# Fitting a nanobody to the strands of a DUF3127 protein

An exposed set of β-strands poses an awkward chemical problem. On this bacterial DUF3127 domain-containing protein, aromatic rings lie among arginines, lysines and acidic groups, so a binder has to cover greasy surface without stranding the charges beside it.

Target sequence: MEFSGKIIAVLSPKSGVGKATGNEWKAQEYVIESHEQYPKRMCFEVFGGDKIQQFNIQLNEEITVSFDIDARQWQDRWFNSIRAWKVERETTGGLSSPATNVTYTSTPQPSPTNTPEFTQGDANDDLPF

Starting nanobody (VHH): DVQLVESGGGLVQAGGSLRLSCAASGFKYDPPVEYWGRQAPGKGREWVSGIELIGELIAYASSVKGRFTISRDNAKNTLYLQMNNLKPEDTALYYCVKSDDPRRLLRQTVSEDDYWGQGTQVTVSS

Computed backbone of the complex, before any changes:
């Protein structure tokens, strides 16, 4: 599952110990807001110090979060979790001056020898991550 | 009908130890997070240490890490806080708290919406 938008909150990272393993755990929560007409917000977690550092999510970043939704039972109740496993960043050169044909950023490039070009943009780089 | 009863507080010298206990009754379903909060004179309530029971996760506030040990006796439904190497700044009213929000442990903050005991006083003399 994927959610794209702007990071509007970066909560404090937290750590503790696993009772069964004795090993340290680390987690951090974030809120991302979609760009739809009626924006949605998702609070999600990154679990693991290595992933927190690797993803390096910053306030106001425009990212796409890949996440899992899972539920755990406690006695007679069920609790959802939303955990990120991948973060992708868009190329930020999108809305440069309209004076240029900013057609370089957005599309798979068909290269039809005899077909009119419909694709805008020639910069097809995926976000680094 | 829910009751949380703390015990084990008292007056102790700096460097000393105390063990707090919390007995719980009246819960139809046990809350998935249990924690200790404290309130020093003239200050707000602060989170001290907690257990999240679903994933068996434990966390400590940085001010008590390495000195305090949280534990639970599942058979007795009793929460404990072993406090070692006590300092005067540990002087506070200590509360047993239970929360229906499993994310309380990740946030490591108190909530007024949780279930609170009346507290047990811990006083550490210098």
């Amino acid at each position: 599952m994927e959610f794209s938008g702007k990071i509007i909150a970066v909560l404090s990272p937290k750590s503790g110990v696993g009772k069964a393993t004795g090993n340290e755990w680390k987690a951090q929560e974030y809120v991302i807001e979609s760009h739809e007409q009626y924006p949605k917000r998702m609070c999600f977690e990154v679990f693991g110090g290595d992933k927190i550092q690797q993803f390096n999510i910053q306030l106001n970043e425009e990212i796409t979060v890949s996440f899992d939704i899972d539920a755990r039972q406690w006695q007679d109740r069920w609790f959802n979790s939303i955990r990120a496993w991948k973060v992708e960043r868009e190329t930020t050169g999108g809305l440069s001056s309209p004076a240029t044909n900013v057609t370089y950023t957005s599309t798979p490039q068909p290269s039809p020898t005899n077909t009119p070009e419909f694709t805008q943009g020639d910069a097809n780089d995926d976000l680094p991550f | 009908d829910v009751q949380l009863v703390e015990s084990g507080g008292g007056l102790v010298q700096a460097g000393g130890s105390l063990r707090l206990s919390c007995a719980a009754s009246g819960f139809k379903y046990d809350p998935p997070v249990e924690y200790w909060g404290r309130q020093a004179p003239g200050k707000g309530r602060e989170w001290v240490s907690g257990i999240e029971l679903i994933g068996e996760l434990i966390a400590y506030a940085s001010s008590v890490k390495g000195r305090f040990t949280i534990s639970r006796d599942n058979a007795k439904n009793t929460l404990y806080l072993q406090m070692n190497n006590l300092k005067p700044e540990d002087t506070a009213l200590y509360y047993c708290v239970k929360s229906d929000d499993p994310r309380r442990l990740l946030r490591q903050t108190v909530s007024e919406d949780d279930y609170w005991g009346q507290g047990t006083q811990v006083t550490v003399s210098s």

Numbering is sequential along each chain, with no antibody scheme. Every structure here, and every gain, loss or tie, is a computational estimate rather than a measurement.

At the outset, the binder's CDR1 lies against target Trp74, Gln75 and Asp76. CDR2 reaches from target Arg72 to Trp25 and pairs backbones with Val17 and Lys19. CDR3 meets target Phe79, Trp25 and Lys14 and forms salt bridges with Arg77 and Glu29. In each round, a script mutates the binder's parent sequence, meaning the best design so far.

## Round 1: Glu52Leu

Glu52Leu leaves the nanobody an equally good binder, by prediction. This CDR2 position gives up a salt bridge with target Arg72, and the leucine instead meets Pro128 and Phe129 in the target's C-terminal tail. Either the bridge is worth little or the new packing compensates. The parent stays.

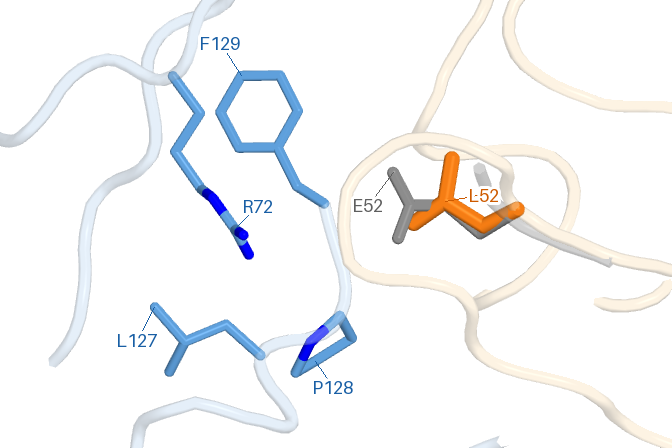
Glu52Leu with target Arg72, Pro128 and Phe129; in the close-ups, old side chains are gray, new ones orange and target residues blue. Each close-up shows one of several predicted models, with close polar atoms joined by dashes; a bond that most other predictions lack is treated as absent in the text.

## Round 2: Pro32Gln and Pro102Ser

The Pro32Gln/Pro102Ser variant's predicted binding underperforms the parent sequence. Binder Pro32 in CDR1 rests against target Trp74 and Phe79, and Pro102 in CDR3 against Phe79. With both made polar, no reliable complex emerges. Prolines stack well on aromatic rings and stiffen loops, and either loss could be responsible.

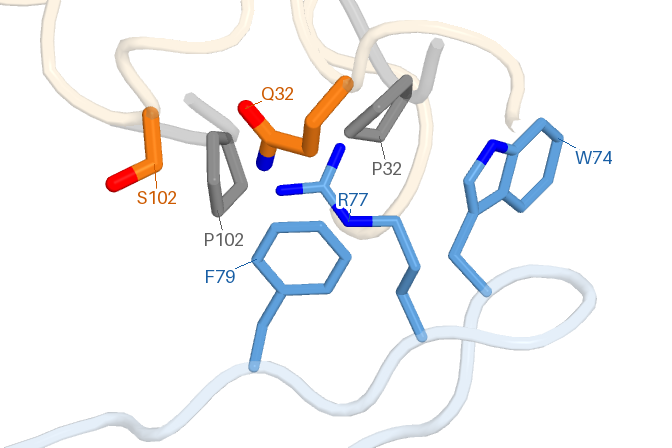
Pro32Gln and Pro102Ser with target Trp74, Arg77 and Phe79.

## Round 3: Gln108Glu

Gln108Glu is a predicted loss for binding. The CDR3 glutamine lies along target Lys14 and hydrogen-bonds to the Ser15 backbone, whereas the variant cannot be placed with confidence. An acid near lysine looks attractive, but glutamate lacks the amide's hydrogen-bond donor, which may be what this backbone needs.

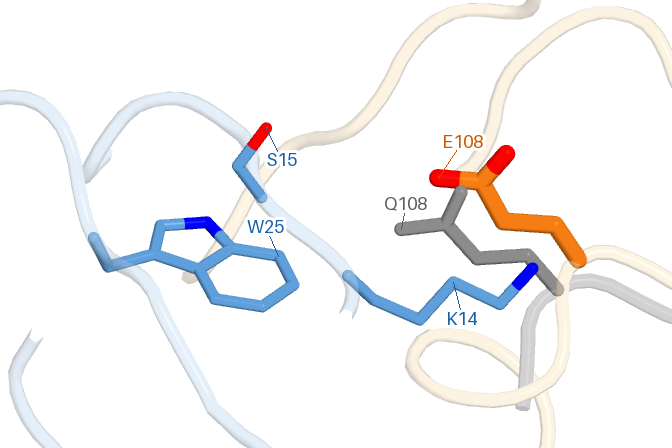
Gln108Glu with target Lys14, Ser15 and Trp25.

## Round 4: Ile58Leu and Glu112Lys

Ile58Leu with Glu112Lys leaves the nanobody a stronger binder in the model. At CDR2 position 58, leucine keeps the backbone hydrogen bonds to target Val17 and Trp25 and the packing against Lys19, though Val17 packing lapses here. Position 112 in CDR3 makes no lasting contact with either charge. The contacts do not explain the gain, but both mutations enter the parent.

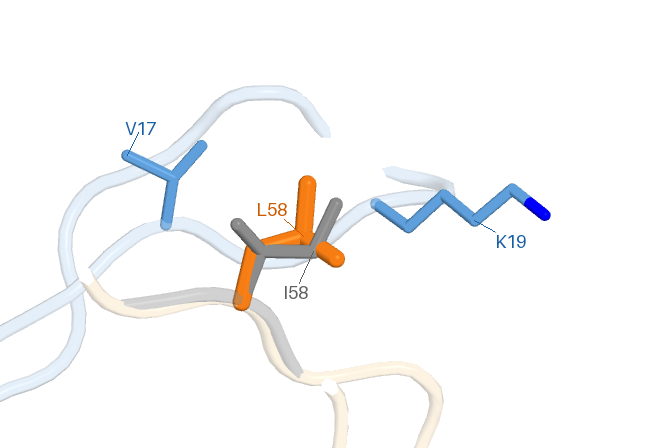
Ile58Leu with target Val17 and Lys19, the old binder laid onto the new pose.

## Round 5: Leu106Arg

The Leu106Arg variant's computed binding outperforms the parent sequence. Like the leucine, this CDR3 arginine lies against target Trp25, but it adds a salt bridge to target Glu45. Its long stem and charged tip seem to suit a ring beside an acid, despite the nearby positive charge of target Arg83 and the loss of binder Glu52's bridge to Arg72. Arg106 is carried forward.

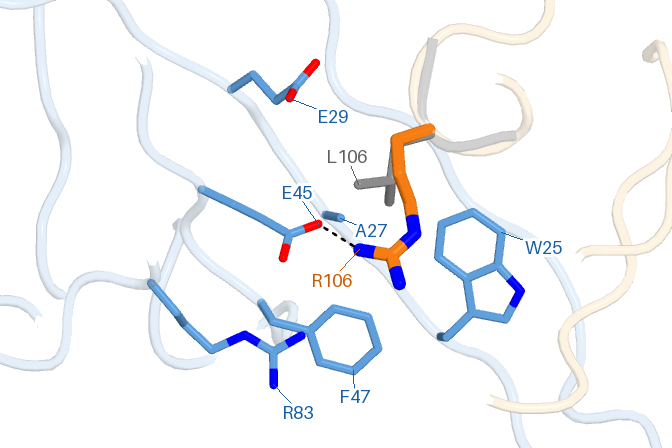
Leu106Arg with target Trp25, Glu45 and Arg83.

## Round 6: Asp100Met, Arg104Leu and Arg107Leu

Together, Asp100Met, Arg104Leu and Arg107Leu are a modelled loss for binding. In CDR3, Asp100 and Arg104 surrender salt bridges to target Arg77 and Asp126, while position 107 keeps its backbone hydrogen bond to Lys14. The nanobody resettles, also losing contacts from its Arg103 to target Glu29 and its Leu105 to Trp25. Stripping these charges probably undermines the whole loop.

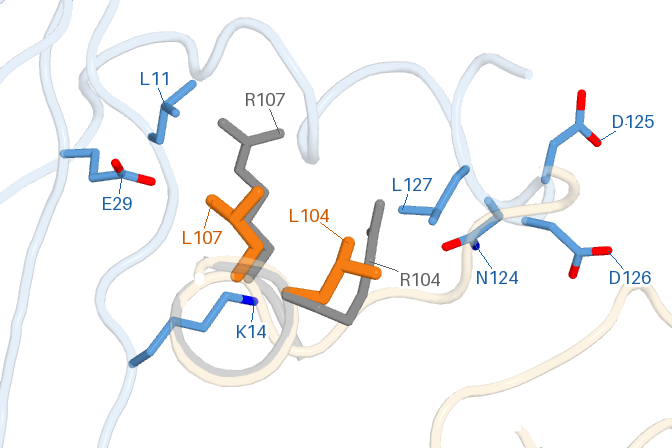
Arg107Leu and Arg104Leu with target Lys14, Glu29 and Asp126.

## Round 7: Leu53Tyr and Asp100Leu

Leu53Tyr with Asp100Leu is predicted to leave a much weaker binder, with no dependable docking. In the parent, Leu53 of CDR2 touches target Trp74, and Asp100 pairs with target Arg77. Leucine cannot replace that ion pair, and tyrosine may crowd the tryptophan, but the two effects cannot be separated.

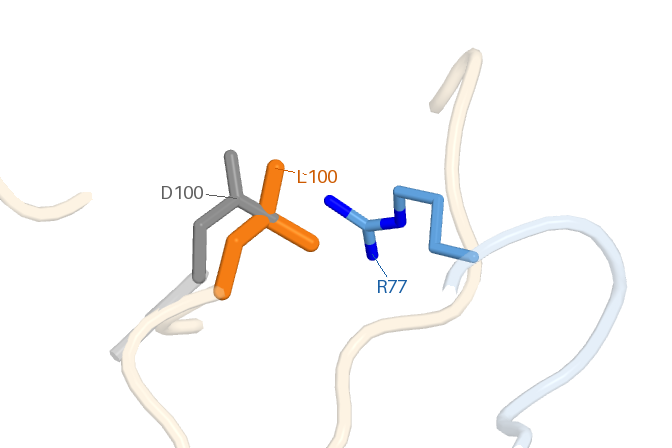
Asp100Leu with target Arg77, the variant laid onto the earlier design's pose.

## Round 8: Leu58Met and Arg107Asn

The Leu58Met/Arg107Asn variant's expected binding falls far below the parent's. Binder Leu58 sits against target Val17 and Lys19, and Arg107 makes a backbone hydrogen bond to Lys14. The variant yields no trustworthy arrangement. Both replacements could in principle keep the backbone bonds, so side-chain shape or charge is the likelier cause.

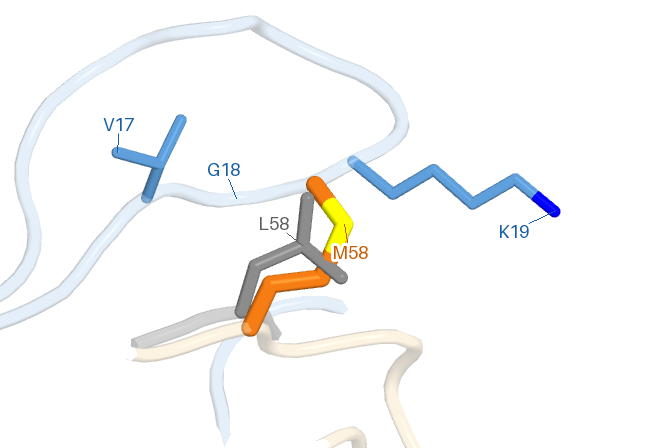
Leu58Met with target Val17, Gly18 and Lys19.

## Round 9: Leu58Pro, Pro102Lys and Val110Gly

Leu58Pro, Pro102Lys and Val110Gly amount to a large predicted loss, and the binding mode becomes uncertain. Proline has no backbone NH, which could disrupt position 58's pairing with target Val17. Lysine replaces the ring lying on target Phe79, and glycine may loosen CDR3, although Val110 has no regular partner. Any of them could contribute.

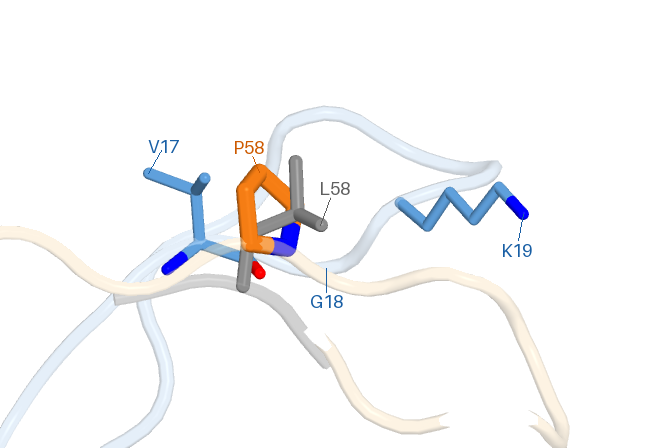
Leu58Pro with target Val17, Gly18 and Lys19, the variant laid onto the earlier design's pose.

## Round 10: Gly55Glu and Val110Leu

Gly55Glu with Val110Leu leaves a stronger binder, as computed. Where the CDR2 glycine only grazes target Arg72, glutamate lies against it and forms a salt bridge with Arg83. Leu110 brushes the target's tail, whose Pro128 and Phe129 now meet binder Lys112 and framework residues Arg45 and Trp116. Binder Tyr29 loses its hydrogen bond to target Asp76. Either the ion pair or the tail packing could explain the gain, and both mutations are kept.

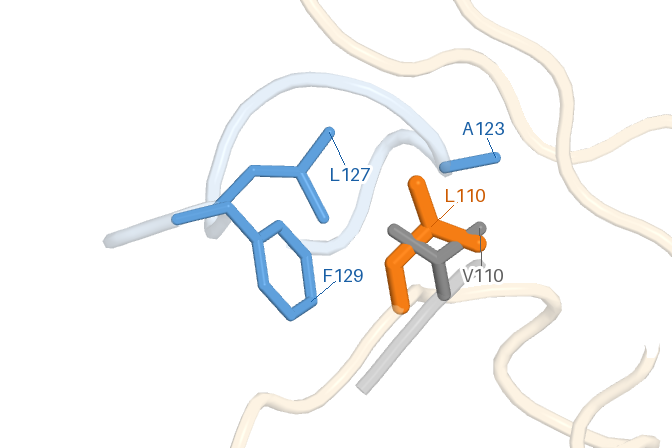
Val110Leu with target Ala123, Leu127 and Phe129.

## Round 11: Leu58Ile and Arg107Phe

The Leu58Ile/Arg107Phe variant's predicted binding underperforms the parent sequence. The restored isoleucine makes the same contacts as leucine. Binder Arg107, however, pairs with target Glu29 in this parent, and phenylalanine offers only a backbone hydrogen bond to Lys14 as the nanobody repositions. The lost charge is a natural suspect, though the reversion also undoes part of round 4.

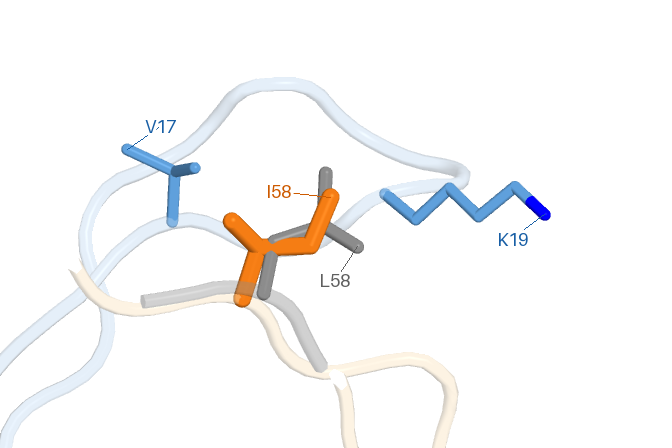
Leu58Ile with target Val17 and Lys19.

## Round 12: Pro102Ala and Leu105Phe

Pro102Ala with Leu105Phe is an expected loss for binding. Alanine no longer reaches target Phe79, while phenylalanine, like leucine, rests against Trp25. Binder Gln108 also loses its hydrogen bond to target Ser15, and Glu55 its packing against Arg72. Uncovering Phe79 may be costly, but the bulkier residue 105 could also be disturbing CDR3.

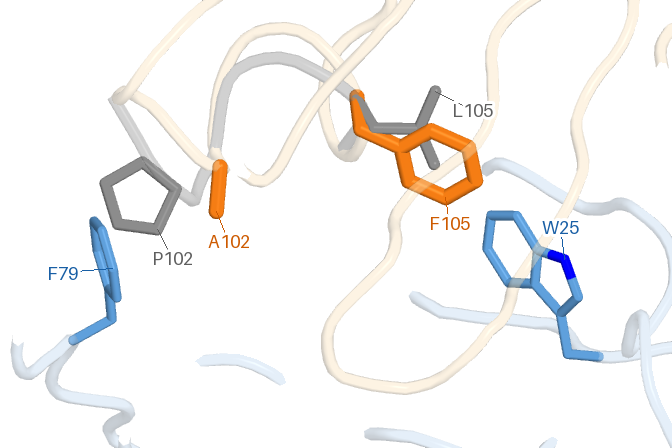
Leu105Phe and Pro102Ala with target Trp25 and Phe79.

## Round 13: Leu53Met and Ile54Gln

Leu53Met with Ile54Gln leaves the nanobody a weaker binder in the calculation. Methionine preserves the contact with target Trp74. Glutamine exchanges isoleucine's packing against target Arg72 and Phe79 for a Trp74 contact and a hydrogen bond to the Arg72 backbone. That polar bond probably fails to repay the lost hydrophobic cover, though methionine may share the blame.

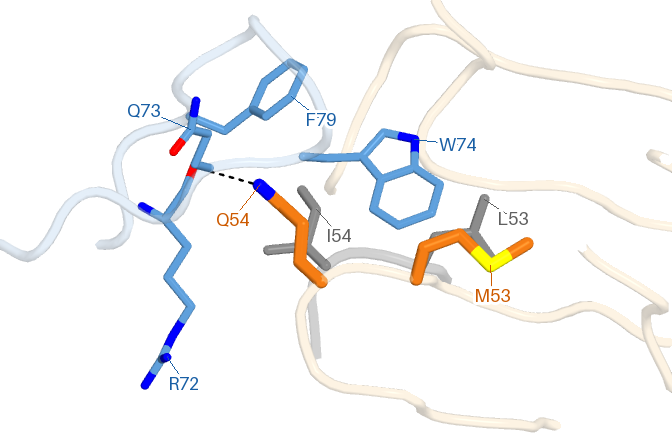
Ile54Gln and Leu53Met with target Arg72, Trp74 and Phe79.

## Round 14: Leu57Phe and Ala59Gln

The Leu57Phe/Ala59Gln variant's modelled binding trails the parent's by a wide margin, and no convincing complex forms. Binder Leu57 nestles against target Trp25 and Phe47, while Ala59 skims Ser15, Gly16 and Trp25. Both flank the backbone pairing at position 58, where larger side chains might push the strands apart.

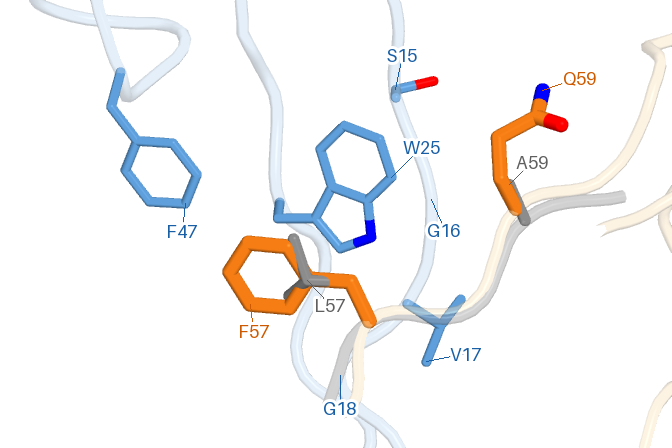
Leu57Phe and Ala59Gln with target Ser15, Gly16, Trp25 and Phe47.

## Round 15: Pro32Ser

Pro32Ser alone is a large predicted loss for binding. The CDR1 proline sits against target Trp74 and Phe79, and with serine the nanobody finds no well-defined position. This isolates a site also changed in round 2, and suggests that the ring matters for its packing, its rigidity or both.

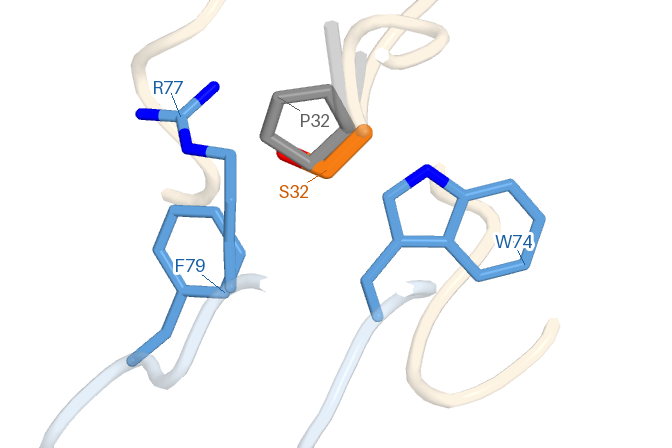
Pro32Ser with target Trp74, Arg77 and Phe79.

## Round 16: Gln108His and Leu110Phe

Gln108His with Leu110Phe is expected to leave a weaker binder. Histidine still touches target Lys14 but misses the Ser15 hydrogen bond. Phenylalanine loses leucine's light touch on the target's tail, and the packing against Pro128 and Phe129 disappears too. The result fits round 3's hint about glutamine, without isolating it.

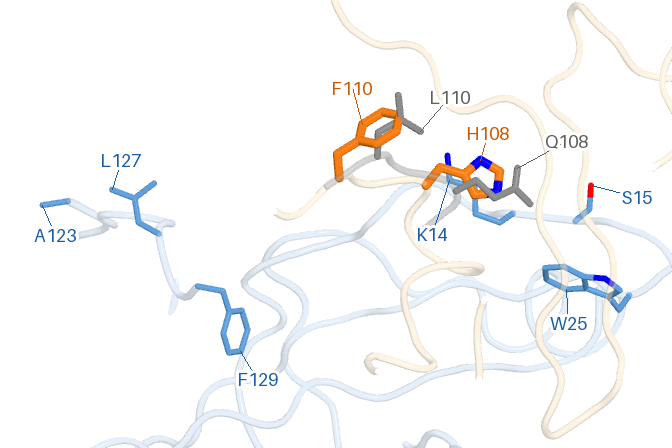
Gln108His and Leu110Phe with target Lys14, Ser15, Leu127 and Phe129.

## Round 17: Pro32Tyr, Ile54Tyr and Arg107His

The Pro32Tyr/Ile54Tyr/Arg107His variant's computed binding greatly underperforms the parent sequence, with no secure placement. Binder Pro32 and Ile54 both contact target Phe79, so tyrosines may crowd each other there, and histidine is a poor substitute for arginine opposite target Glu29. Losing Pro32 might be enough by itself.

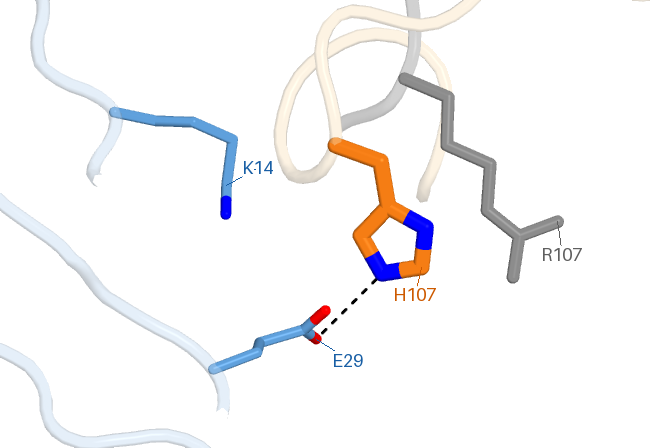
Arg107His with target Lys14 and Glu29.

## Round 18: Glu52Asn, Pro102Trp and Ser111Thr

Glu52Asn, Pro102Trp and Ser111Thr together are a predicted gain for binding. Tryptophan keeps proline's contact with target Phe79 and extends to Ser81, while positions 52 and 111 have no persistent partner before or after. Binder Leu58 regains target Val17, but Glu55 loses Arg72 and Arg83, and Lys112 loses Pro128. The broader ring is the most plausible contributor, though it is not tested alone. All three are kept.

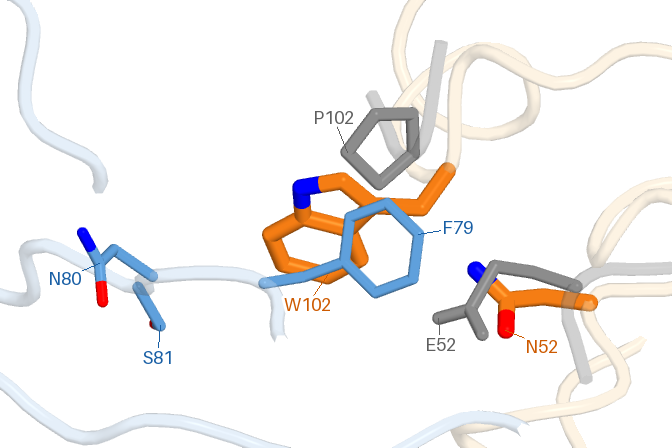
Pro102Trp and Glu52Asn, shown with target Phe79, Asn80 and Ser81.

## What this target wants

The best design comes from round 18 and carries Glu52Asn, Gly55Glu, Ile58Leu, Pro102Trp, Leu106Arg, Val110Leu, Ser111Thr and Glu112Lys. It is predicted to bind far better than the starting nanobody, with moderate confidence in the interface.

Final sequence: DVQLVESGGGLVQAGGSLRLSCAASGFKYDPPVEYWGRQAPGKGREWVSGINLIEELLAYASSVKGRFTISRDNAKNTLYLQMNNLKPEDTALYYCVKSDDWRRLRRQTLTKDDYWGQGTQVTVSS

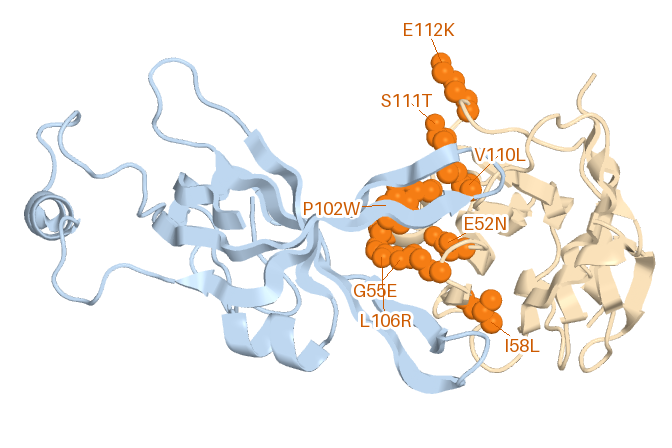
The final complex, with the target pale blue, the binder pale orange and side chains that differ from the start as orange spheres.

The predictions favor nonpolar cover for the target's aromatic rings. Binder Pro32, Leu53 and Ile54 gather around target Trp74, Ile54 and Trp102 cover Phe79, and Leu57 and Leu105 meet Trp25. Pro32 has the clearest individual support. Extra bulk is not generally rewarded: among new aromatic residues, only Trp102 appears in an improved design.

They also favor charges matched to their neighbors, with binder Asp100 facing target Arg77, Arg103 and Arg107 facing Glu29, and Arg106 facing Glu45. Only Arg106 is shown to help on its own, although every variant replacing Asp100 or Arg107 fares worse. The Glu52 bridge appears dispensable, and binder Glu55 ends up near the like charge of target Glu45, so its value is uncertain.

Finally, the models favor preserving hydrogen bonds along the target's backbone, from binder Glu56 and Leu58 to Lys19 and Val17, and from Gln108 to Ser15. The changes to avoid are serine at 32, glutamate at 108 and, on the weaker evidence of combined mutations, proline at 58, bulkier residues at 57 and 59, and hydrophobic replacements for the paired charges of CDR3.